# Minibinder design against an Acidaminobacter CxxC motif-containing protein

Our target is a CxxC motif-containing protein from Acidaminobacter.

Target sequence: MKLNSIKKEHKGSSDVQKIICKSCTAKCDMTYEFQTGQVAGNKCPRGEVYAKRYRPDAVKIRTYQLPVKNGHMKRLAVRTDSPISEDLSGVIEAELKSVALTAPIEAGEAVLTNVGGTGVALVATRKMPARHSV

Starting binder: QSEEYRKFYREMSERMFKKYPELRKEFGKIISDEVLKKFLEKIEDENEKLELIDFVEFHREFMRELEKQ

Predicted structure:
Amino acid sequence: MKLNSIKKEHKGSSDVQKIICKSCTAKCDMTYEFQTGQVAGNKCPRGEVYAKRYRPDAVKIRTYQLPVKNGHMKRLAVRTDSPISEDLSGVIEAELKSVALTAPIEAGEAVLTNVGGTGVALVATRKMPARHSV
Amino acid sequence: QSEEYRKFYREMSERMFKKYPELRKEFGKIISDEVLKKFLEKIEDENEKLELIDFVEFHREFMRELEKQ
């Protein structure tokens, strides 16, 4: 019972990129950890260089704060439905500058789809009940 | 809506107290801009700063509504 509460709070491994080194015939199965920049699995220094040079753009779940109309708080954090690159995040941020959400919003609700033609959806990280003006 | 309003406030308060335990000392008070600034100075992530700011505004509104009763 002592370890059951840790299962979801340590997701560092979900931010790991697997890379097969192509610098030599050993073809090391390597990992690059985005949060630390650490490379593991290389048998020589060239593997580390390869992983850092040829990793895809750091892809991760990205979060944005969006204004909310008729909500009890002014903004709500939304997250991408899949890991995305920094370049794609920049496109999404530009599209979101003119976007406001409208309460009520349920946790996990896809509040936007295909943002900026990217195919990325944004989902609510928590609920936001409607504030009624009477 | 009144029940939903109070429930949401309670849920957000508990979320913030888990993140910032010392904020619980301000429970039941109007949180000043000076106090808020001290908490914000310890936060590096802009999204977390905005969440705290928005919560404090909600808390101030909640406390003002209690005074109207």

Every structure and binding outcome here is computed, not measured.

## Glutamate 57 to tryptophan

Here, changing the binder's glutamate 57 to tryptophan sharply lowers predicted binding relative to the starting design, our baseline. Glu57, on helix 4, rests against the target's Lys74 and forms a salt bridge with it. Tryptophan gives up that charge and adds a bulky ring, and either could explain why no reliable complex emerges.

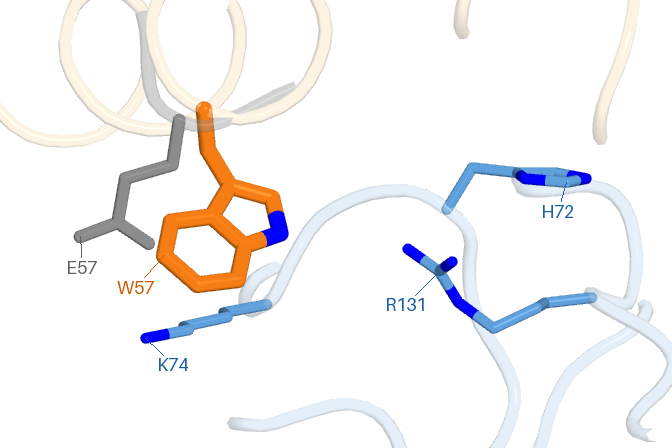
Glutamate 57 to tryptophan is overlaid on the baseline pose, old side chain gray, new one orange, and target His72, Lys74 and Arg131 blue. Dashes in these pictures mark polar contacts in a single prediction; the description keeps to bonds found in a majority of the models.

## Methionine 12 to glutamate, asparagine 47 to valine, leucine 50 to glutamate, glutamate 57 to lysine

The binder takes these four substitutions, and its predicted grip loosens. Glu12 and Glu50 gain salt bridges to the target's Arg126 and Arg75, while Val47 shifts from target Gln65 to Thr63 and Tyr64. But Lys57 loses target Lys74, the binder's Asp54 loses its hydrogen bond to the Arg75 backbone, and its Phe58 leaves target His72. The new charge pairs apparently cannot cover those losses.

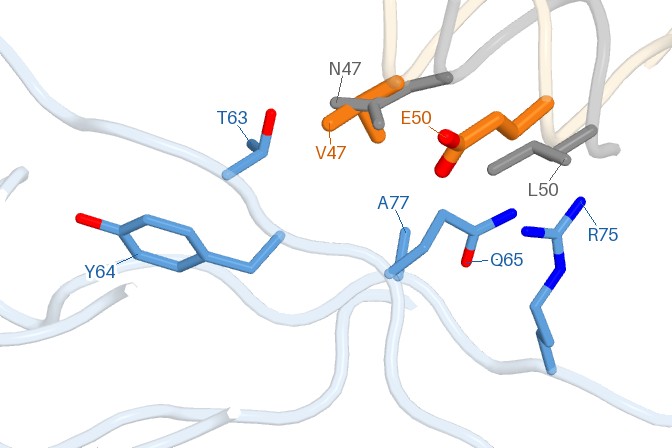
Asparagine 47 to valine and leucine 50 to glutamate appear with target Thr63, Tyr64, Gln65 and Arg75.

## Tyrosine 5 to glutamate

The modeled complex suggests that tyrosine 5 to glutamate tightens binding. Both side chains, on helix 1, lie against the target's His72, so the contacts alone don't explain the gain. An acid may simply suit this lysine- and arginine-rich surface. We carry Glu5 into the new baseline.

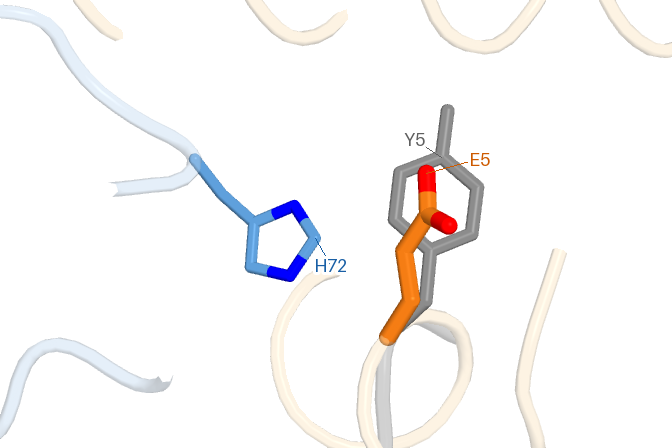
Tyrosine 5 to glutamate is shown beside target His72.

## Arginine 6 to leucine, phenylalanine 8 to tyrosine, leucine 50 to glutamate, phenylalanine 58 to leucine

Together, these substitutions greatly reduce predicted affinity, and the binder's placement becomes uncertain. Its Arg6 has no lasting target contact, and its Leu50 touches target Gln65. The phenylalanines are more central: both meet the target's His72 and Met73, and Phe8 also reaches Lys127, Met128 and Pro129. Disturbing that cluster is a plausible cause, though we cannot single out one substitution.

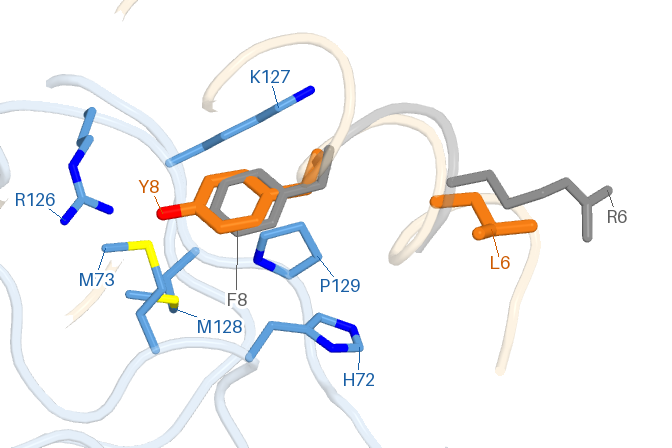
Phenylalanine 8 to tyrosine and arginine 6 to leucine are overlaid on the baseline pose near target His72, Met73 and Arg126 through Pro129.

## Glutamate 4 to tryptophan

We set glutamate 4 to tryptophan against the baseline, and its predicted binding is far inferior, with no convincing docked arrangement. Glu4, early in helix 1, leans on the target's Pro129. Aromatic rings often stack well on proline, but here the bulk, or the lost negative charge, seems to cost more.

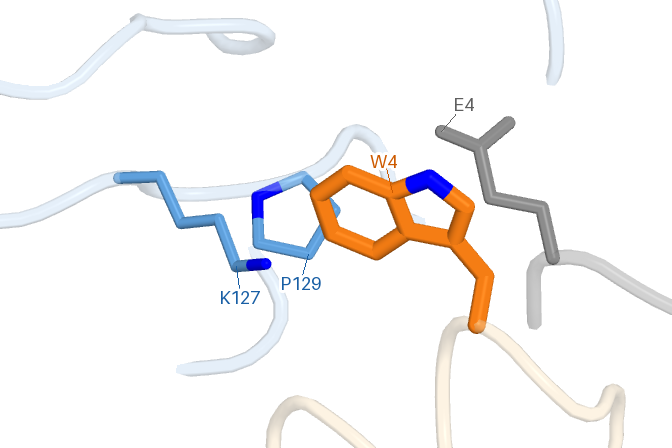
Glutamate 4 to tryptophan is shown with target Lys127 and Pro129.

## Lysine 18 to glutamate

For lysine 18 to glutamate, the computed verdict is roughly neutral. Neither side chain at this helix 1 position holds a contact with the target, which probably explains why reversing the charge matters so little. We keep the baseline.

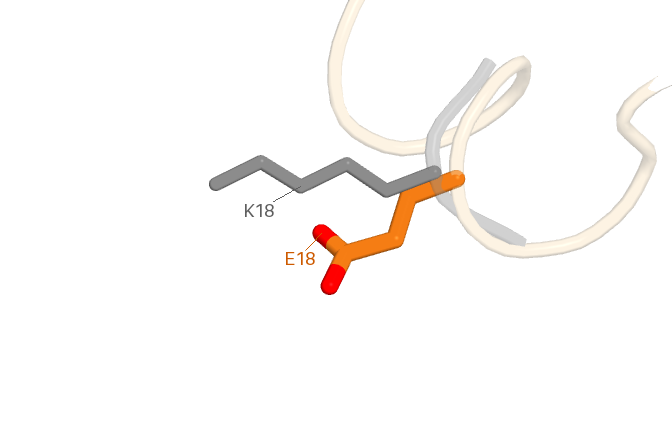
Lysine 18 to glutamate is shown with no target residue close enough to draw.

## Phenylalanine 8 to tyrosine

Here phenylalanine 8 to tyrosine, on its own, lowers predicted binding drastically. The only addition is a hydroxyl, yet the model can no longer place the binder with confidence. Phe8 nestles between the target's His72–Met73 loop and its Lys127–Pro129 stretch, which may offer that hydroxyl neither room nor a hydrogen-bonding partner.

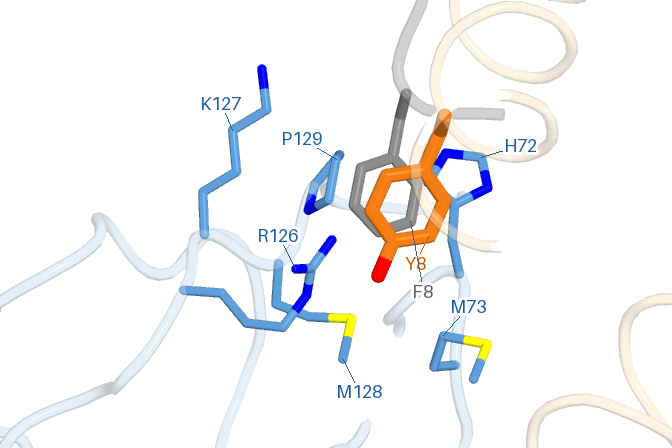
Phenylalanine 8 to tyrosine appears among target His72, Met73 and Arg126 through Pro129.

## Phenylalanine 8 to leucine, leucine 50 to phenylalanine, glutamate 51 to leucine, glutamate 61 to glutamine

We alter the binder at these four positions, and its predicted hold weakens greatly, leaving no dependable pose. The design removes the Phe8 ring, adds bulk beside target Gln65, and neutralizes the acids that pair with target Arg126 and Arg131. Packing and charge pairing may both suffer.

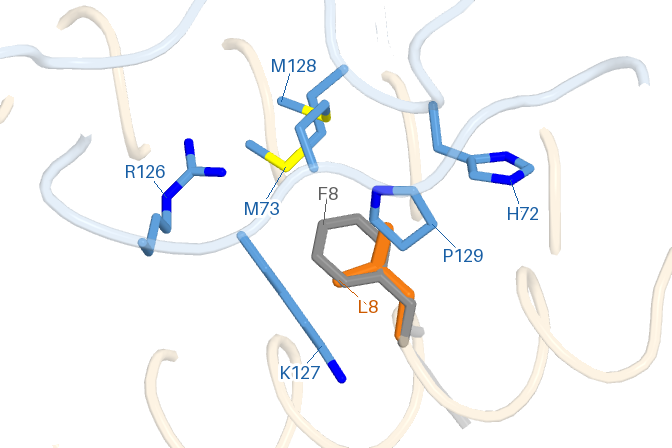
Phenylalanine 8 to leucine is overlaid on the baseline pose among target His72, Met73 and Arg126 through Pro129.

## Glutamate 61 to tyrosine

Modeling suggests that glutamate 61 to tyrosine loosens binding severely, and the complex is no longer well defined. Glu61, on helix 4, forms a salt bridge with the target's Arg131. Tyrosine can stack against arginine, but it appears a poor replacement for the acid here.

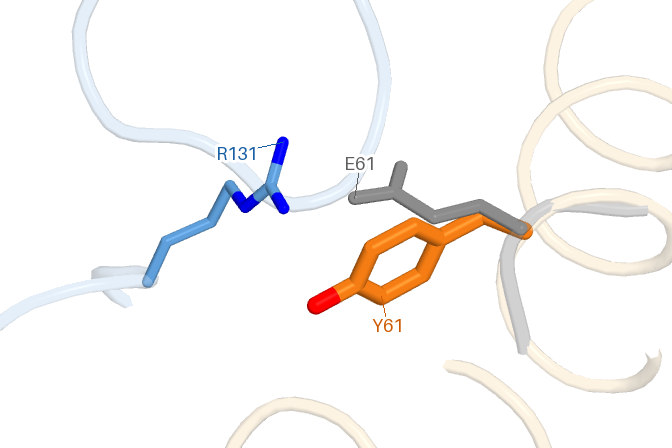
Glutamate 61 to tyrosine is overlaid on the baseline pose beside target Arg131.

## Glutamate 5 to phenylalanine, glutamate 11 to lysine, glutamate 57 to arginine, phenylalanine 58 to methionine

This combination is predicted to reduce affinity steeply, and it yields no trustworthy structure. Glu11 and Glu57 pair with the target's Lys127 and Lys74, so making them positive probably turns attraction into repulsion. The design also adds a ring at position 5 and removes one at 58, both beside target His72, so charge may not be the whole story.

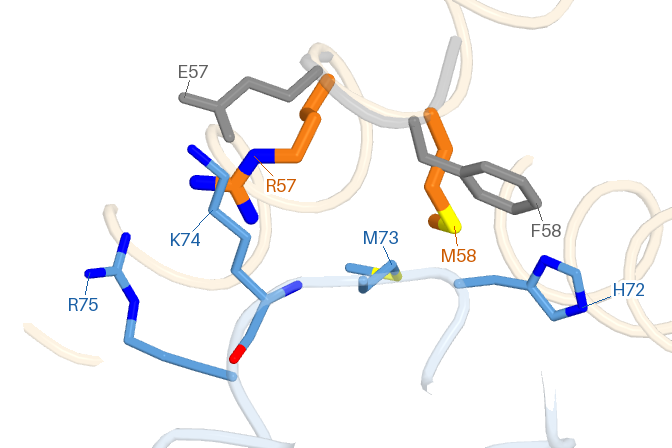
Glutamate 57 to arginine and phenylalanine 58 to methionine are overlaid on the baseline pose near target His72 through Arg75.

## Glutamate 5 to phenylalanine, leucine 50 to valine, glutamate 57 to asparagine, glutamate 61 to methionine

Compared with the baseline, this design is expected to bind far more weakly, and its position on the target is unresolved. It removes the acids facing the target's His72, Lys74 and Arg131, and shortens the side chain against Gln65. Notice that no charge is reversed, which hints that merely losing acids may be costly.

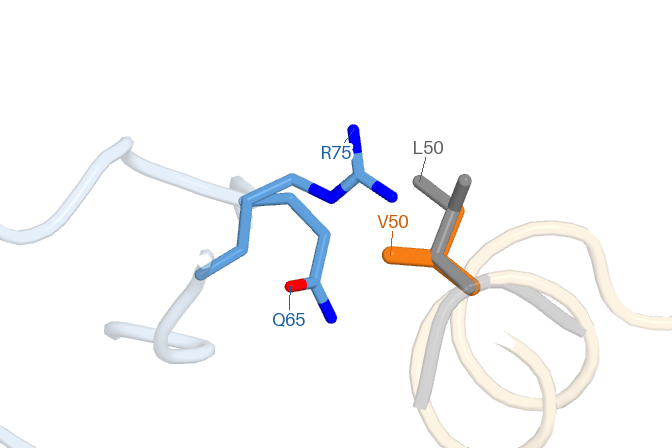
Leucine 50 to valine is overlaid on the baseline pose with target Gln65 and Arg75.

## Methionine 12 to tyrosine

With methionine 12 to tyrosine, the prediction is strongly destabilizing for binding. Met12, on helix 1, fits against the target's Met73 and Arg126. The variant has no credible pose to inspect, but a rigid ring may crowd a space that flexible methionine can adapt to.

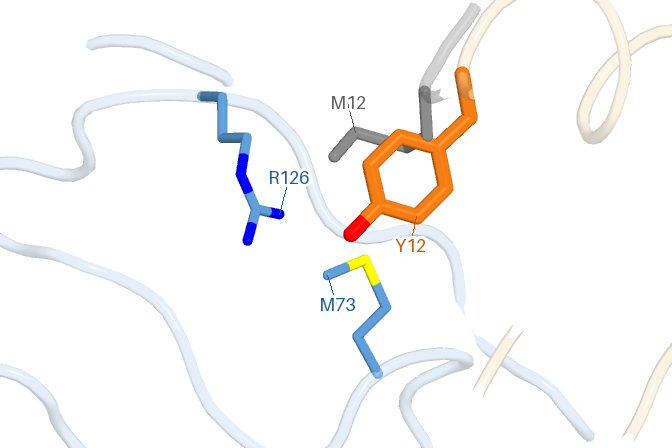
Methionine 12 to tyrosine is overlaid on the baseline pose with target Met73 and Arg126.

## Lysine 7 to glutamate, lysine 18 to glutamate, glutamate 26 to tyrosine, glutamate 48 to aspartate

Here the four substitutions together raise predicted binding, although none of the new side chains keeps a target contact. The binder's Lys7 sits near the target's Lys127, and glutamate removes that pairing of like charges. This is a reasonable explanation, especially as Glu18 alone changes little, but no design isolates it. All four enter the baseline.

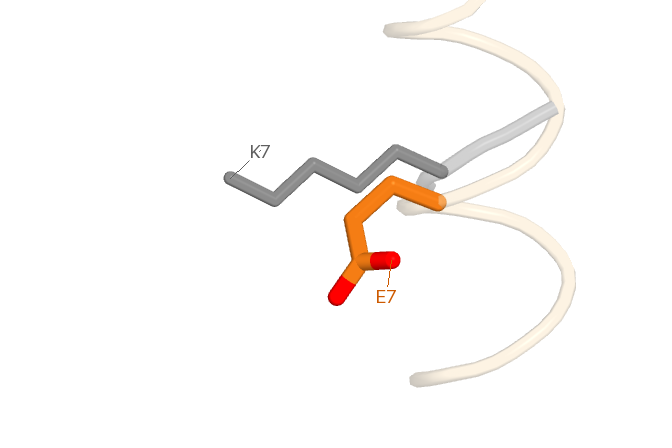
Lysine 7 to glutamate is shown with no target residue close enough to draw.

## Glutamate 5 to tyrosine, arginine 15 to lysine, asparagine 47 to serine, glutamate 57 to arginine

The binder receives these substitutions, and its modeled grip becomes much looser. Ser47 gains a hydrogen bond to target Gln65, but Arg57 puts a positive charge against target Lys74, where there was a salt bridge. Lys15 stays near the positive target Arg126 without arginine's packing, and Tyr5 undoes our earlier gain beside target His72. Several of these likely contribute.

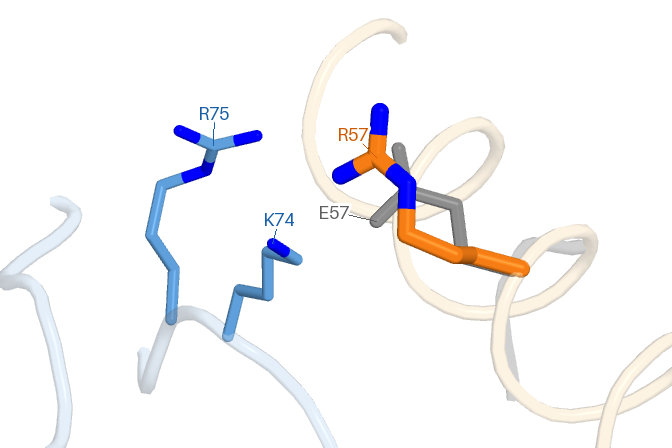
Glutamate 57 to arginine is shown with target Lys74 and Arg75.

## Phenylalanine 55 to asparagine

The calculation suggests that phenylalanine 55 to asparagine weakens binding dramatically, with no clear bound arrangement. Phe55, on helix 4, only grazes the target's Met73, so direct contact hardly explains this. Perhaps the ring supports the binder's own core, which a small polar residue would do poorly.

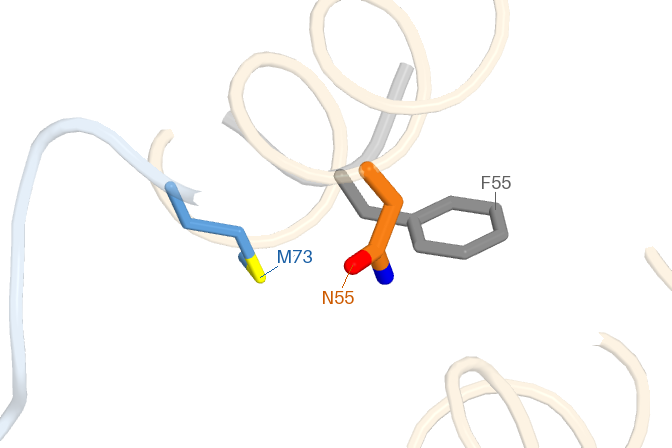
Phenylalanine 55 to asparagine is overlaid on the baseline pose near target Met73.

## Phenylalanine 8 to tyrosine, glutamate 11 to aspartate, glutamate 51 to arginine, aspartate 54 to glutamate

This set brings a large drop in predicted affinity and no settled complex. Tyr8 is already damaging alone, so we learn little about the others. Asp11 shortens the reach to target Lys127, and Arg51 reverses the charge facing target Arg126. Glu54 lengthens a side chain that engages both the backbone and the charge of target Arg75.

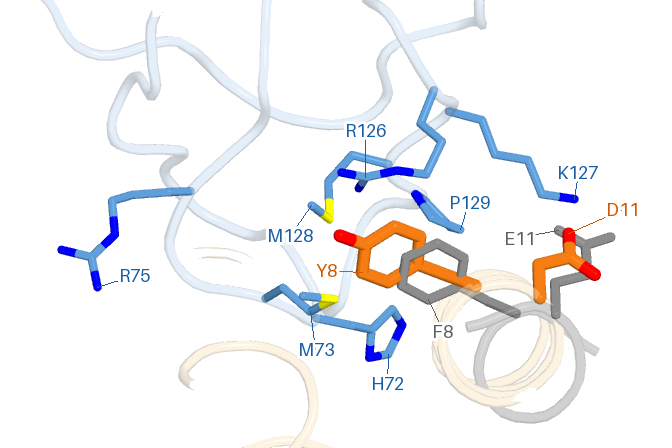
Phenylalanine 8 to tyrosine and glutamate 11 to aspartate are overlaid on the baseline pose near target His72, Met73 and Arg126 through Pro129.

## Phenylalanine 58 to isoleucine

Measured only by computation against the baseline, phenylalanine 58 to isoleucine binds far worse, and its docking is uncertain. Phe58 covers the target's His72 and Met73. Isoleucine is also hydrophobic, so the loss suggests that this loop needs the ring's reach or flat shape.

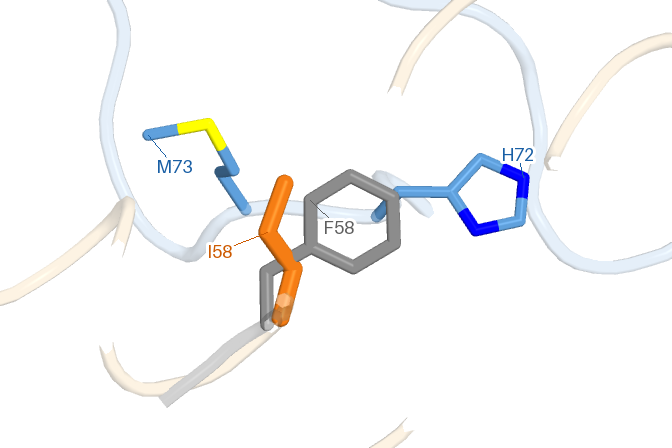
Phenylalanine 58 to isoleucine is overlaid on the baseline pose with target His72 and Met73.

## Glutamate 4 to valine, leucine 50 to glutamine, glutamate 51 to histidine, glutamate 57 to aspartate

The computed verdict on this group is heavily destabilizing for binding. Val4 still touches target Pro129, and Asp57 keeps the salt bridge to target Lys74. But Gln50 loses target Gln65, and His51 gives up the salt bridge to target Arg126. The binder's Asp54 also loses target Met73 and the Arg75 backbone hydrogen bond, suggesting that helix 4 sits less snugly.

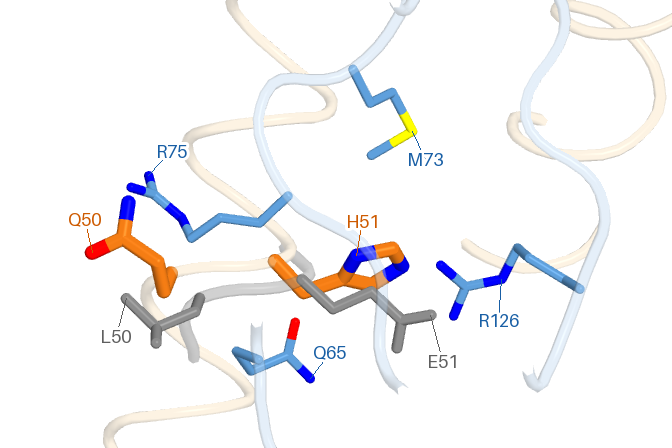
Leucine 50 to glutamine and glutamate 51 to histidine appear with target Gln65, Met73, Arg75 and Arg126.

## Glutamate 5 to arginine, isoleucine 30 to proline, aspartate 33 to lysine, leucine 66 to lysine

Here these substitutions raise predicted binding, and we keep them all. Arg5 stays against target His72 and adds a hydrogen bond to it, despite lying near the positive target Arg131. The binder's Glu65 gains a salt bridge to that arginine, while its Glu57 stops resting on target Lys74. Pro30, Lys33 and Lys66 have no persistent target contact, but may act through the fold, so the credit stays with the group.

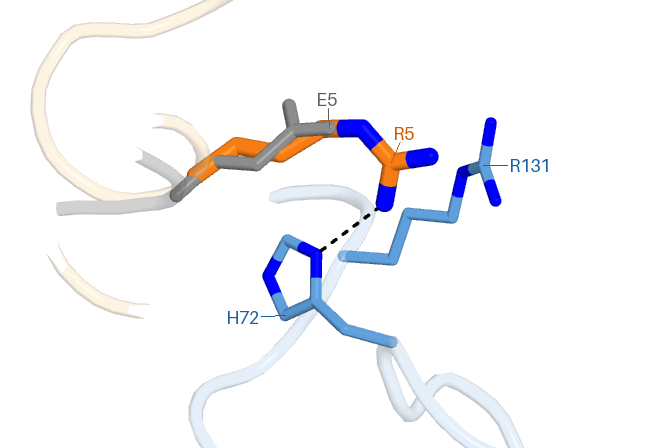
Glutamate 5 to arginine is shown with target His72 and Arg131.

## What this target wants

That last design is our best overall, with a confidently modeled interface and predicted binding far better than the start.

Final binder: QSEERREFYREMSERMFEKYPELRKYFGKPISKEVLKKFLEKIEDENDKLELIDFVEFHREFMREKEKQ

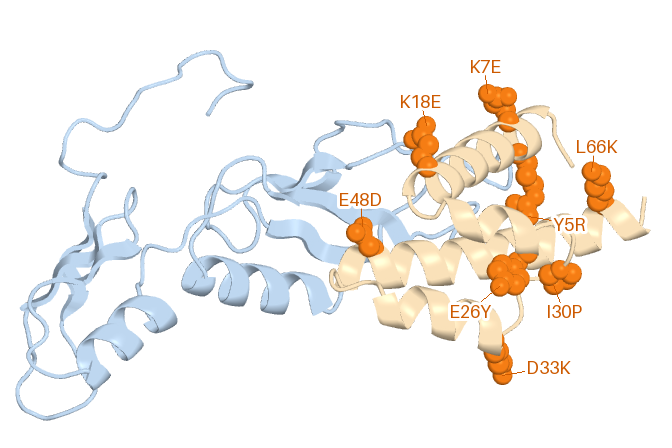
The final complex shows the target in pale blue and the binder in pale orange, with side chains that differ from the start as orange spheres.

The predictions favor a closely fitted hydrophobic center on helices 1 and 4. Keep the binder's Phe8, Met12 and Phe58 around target Met73, with Phe55 probably supporting the fold. Even an added hydroxyl at position 8, or another hydrophobic shape at 58, is disfavored.

Around that center, they favor acids facing the target's positive charges: Glu11 for Lys127, Glu51 for Arg126, Glu61 and Glu65 for Arg131, and Asp54 for both the side chain and backbone of Arg75. The binder's Asn47 and Leu50 extend the interface to target Gln65. Glu57 is worth retaining too, although its contact with target Lys74 fades in the final model.

Beside target His72, position 5 does better with a long polar side chain than with tyrosine, and the best design uses a hydrogen-bonding arginine. Finally, the predictions argue against large aromatics at binder positions 4, 12, 57 and 61, and against positive charges in place of the salt-bridging acids.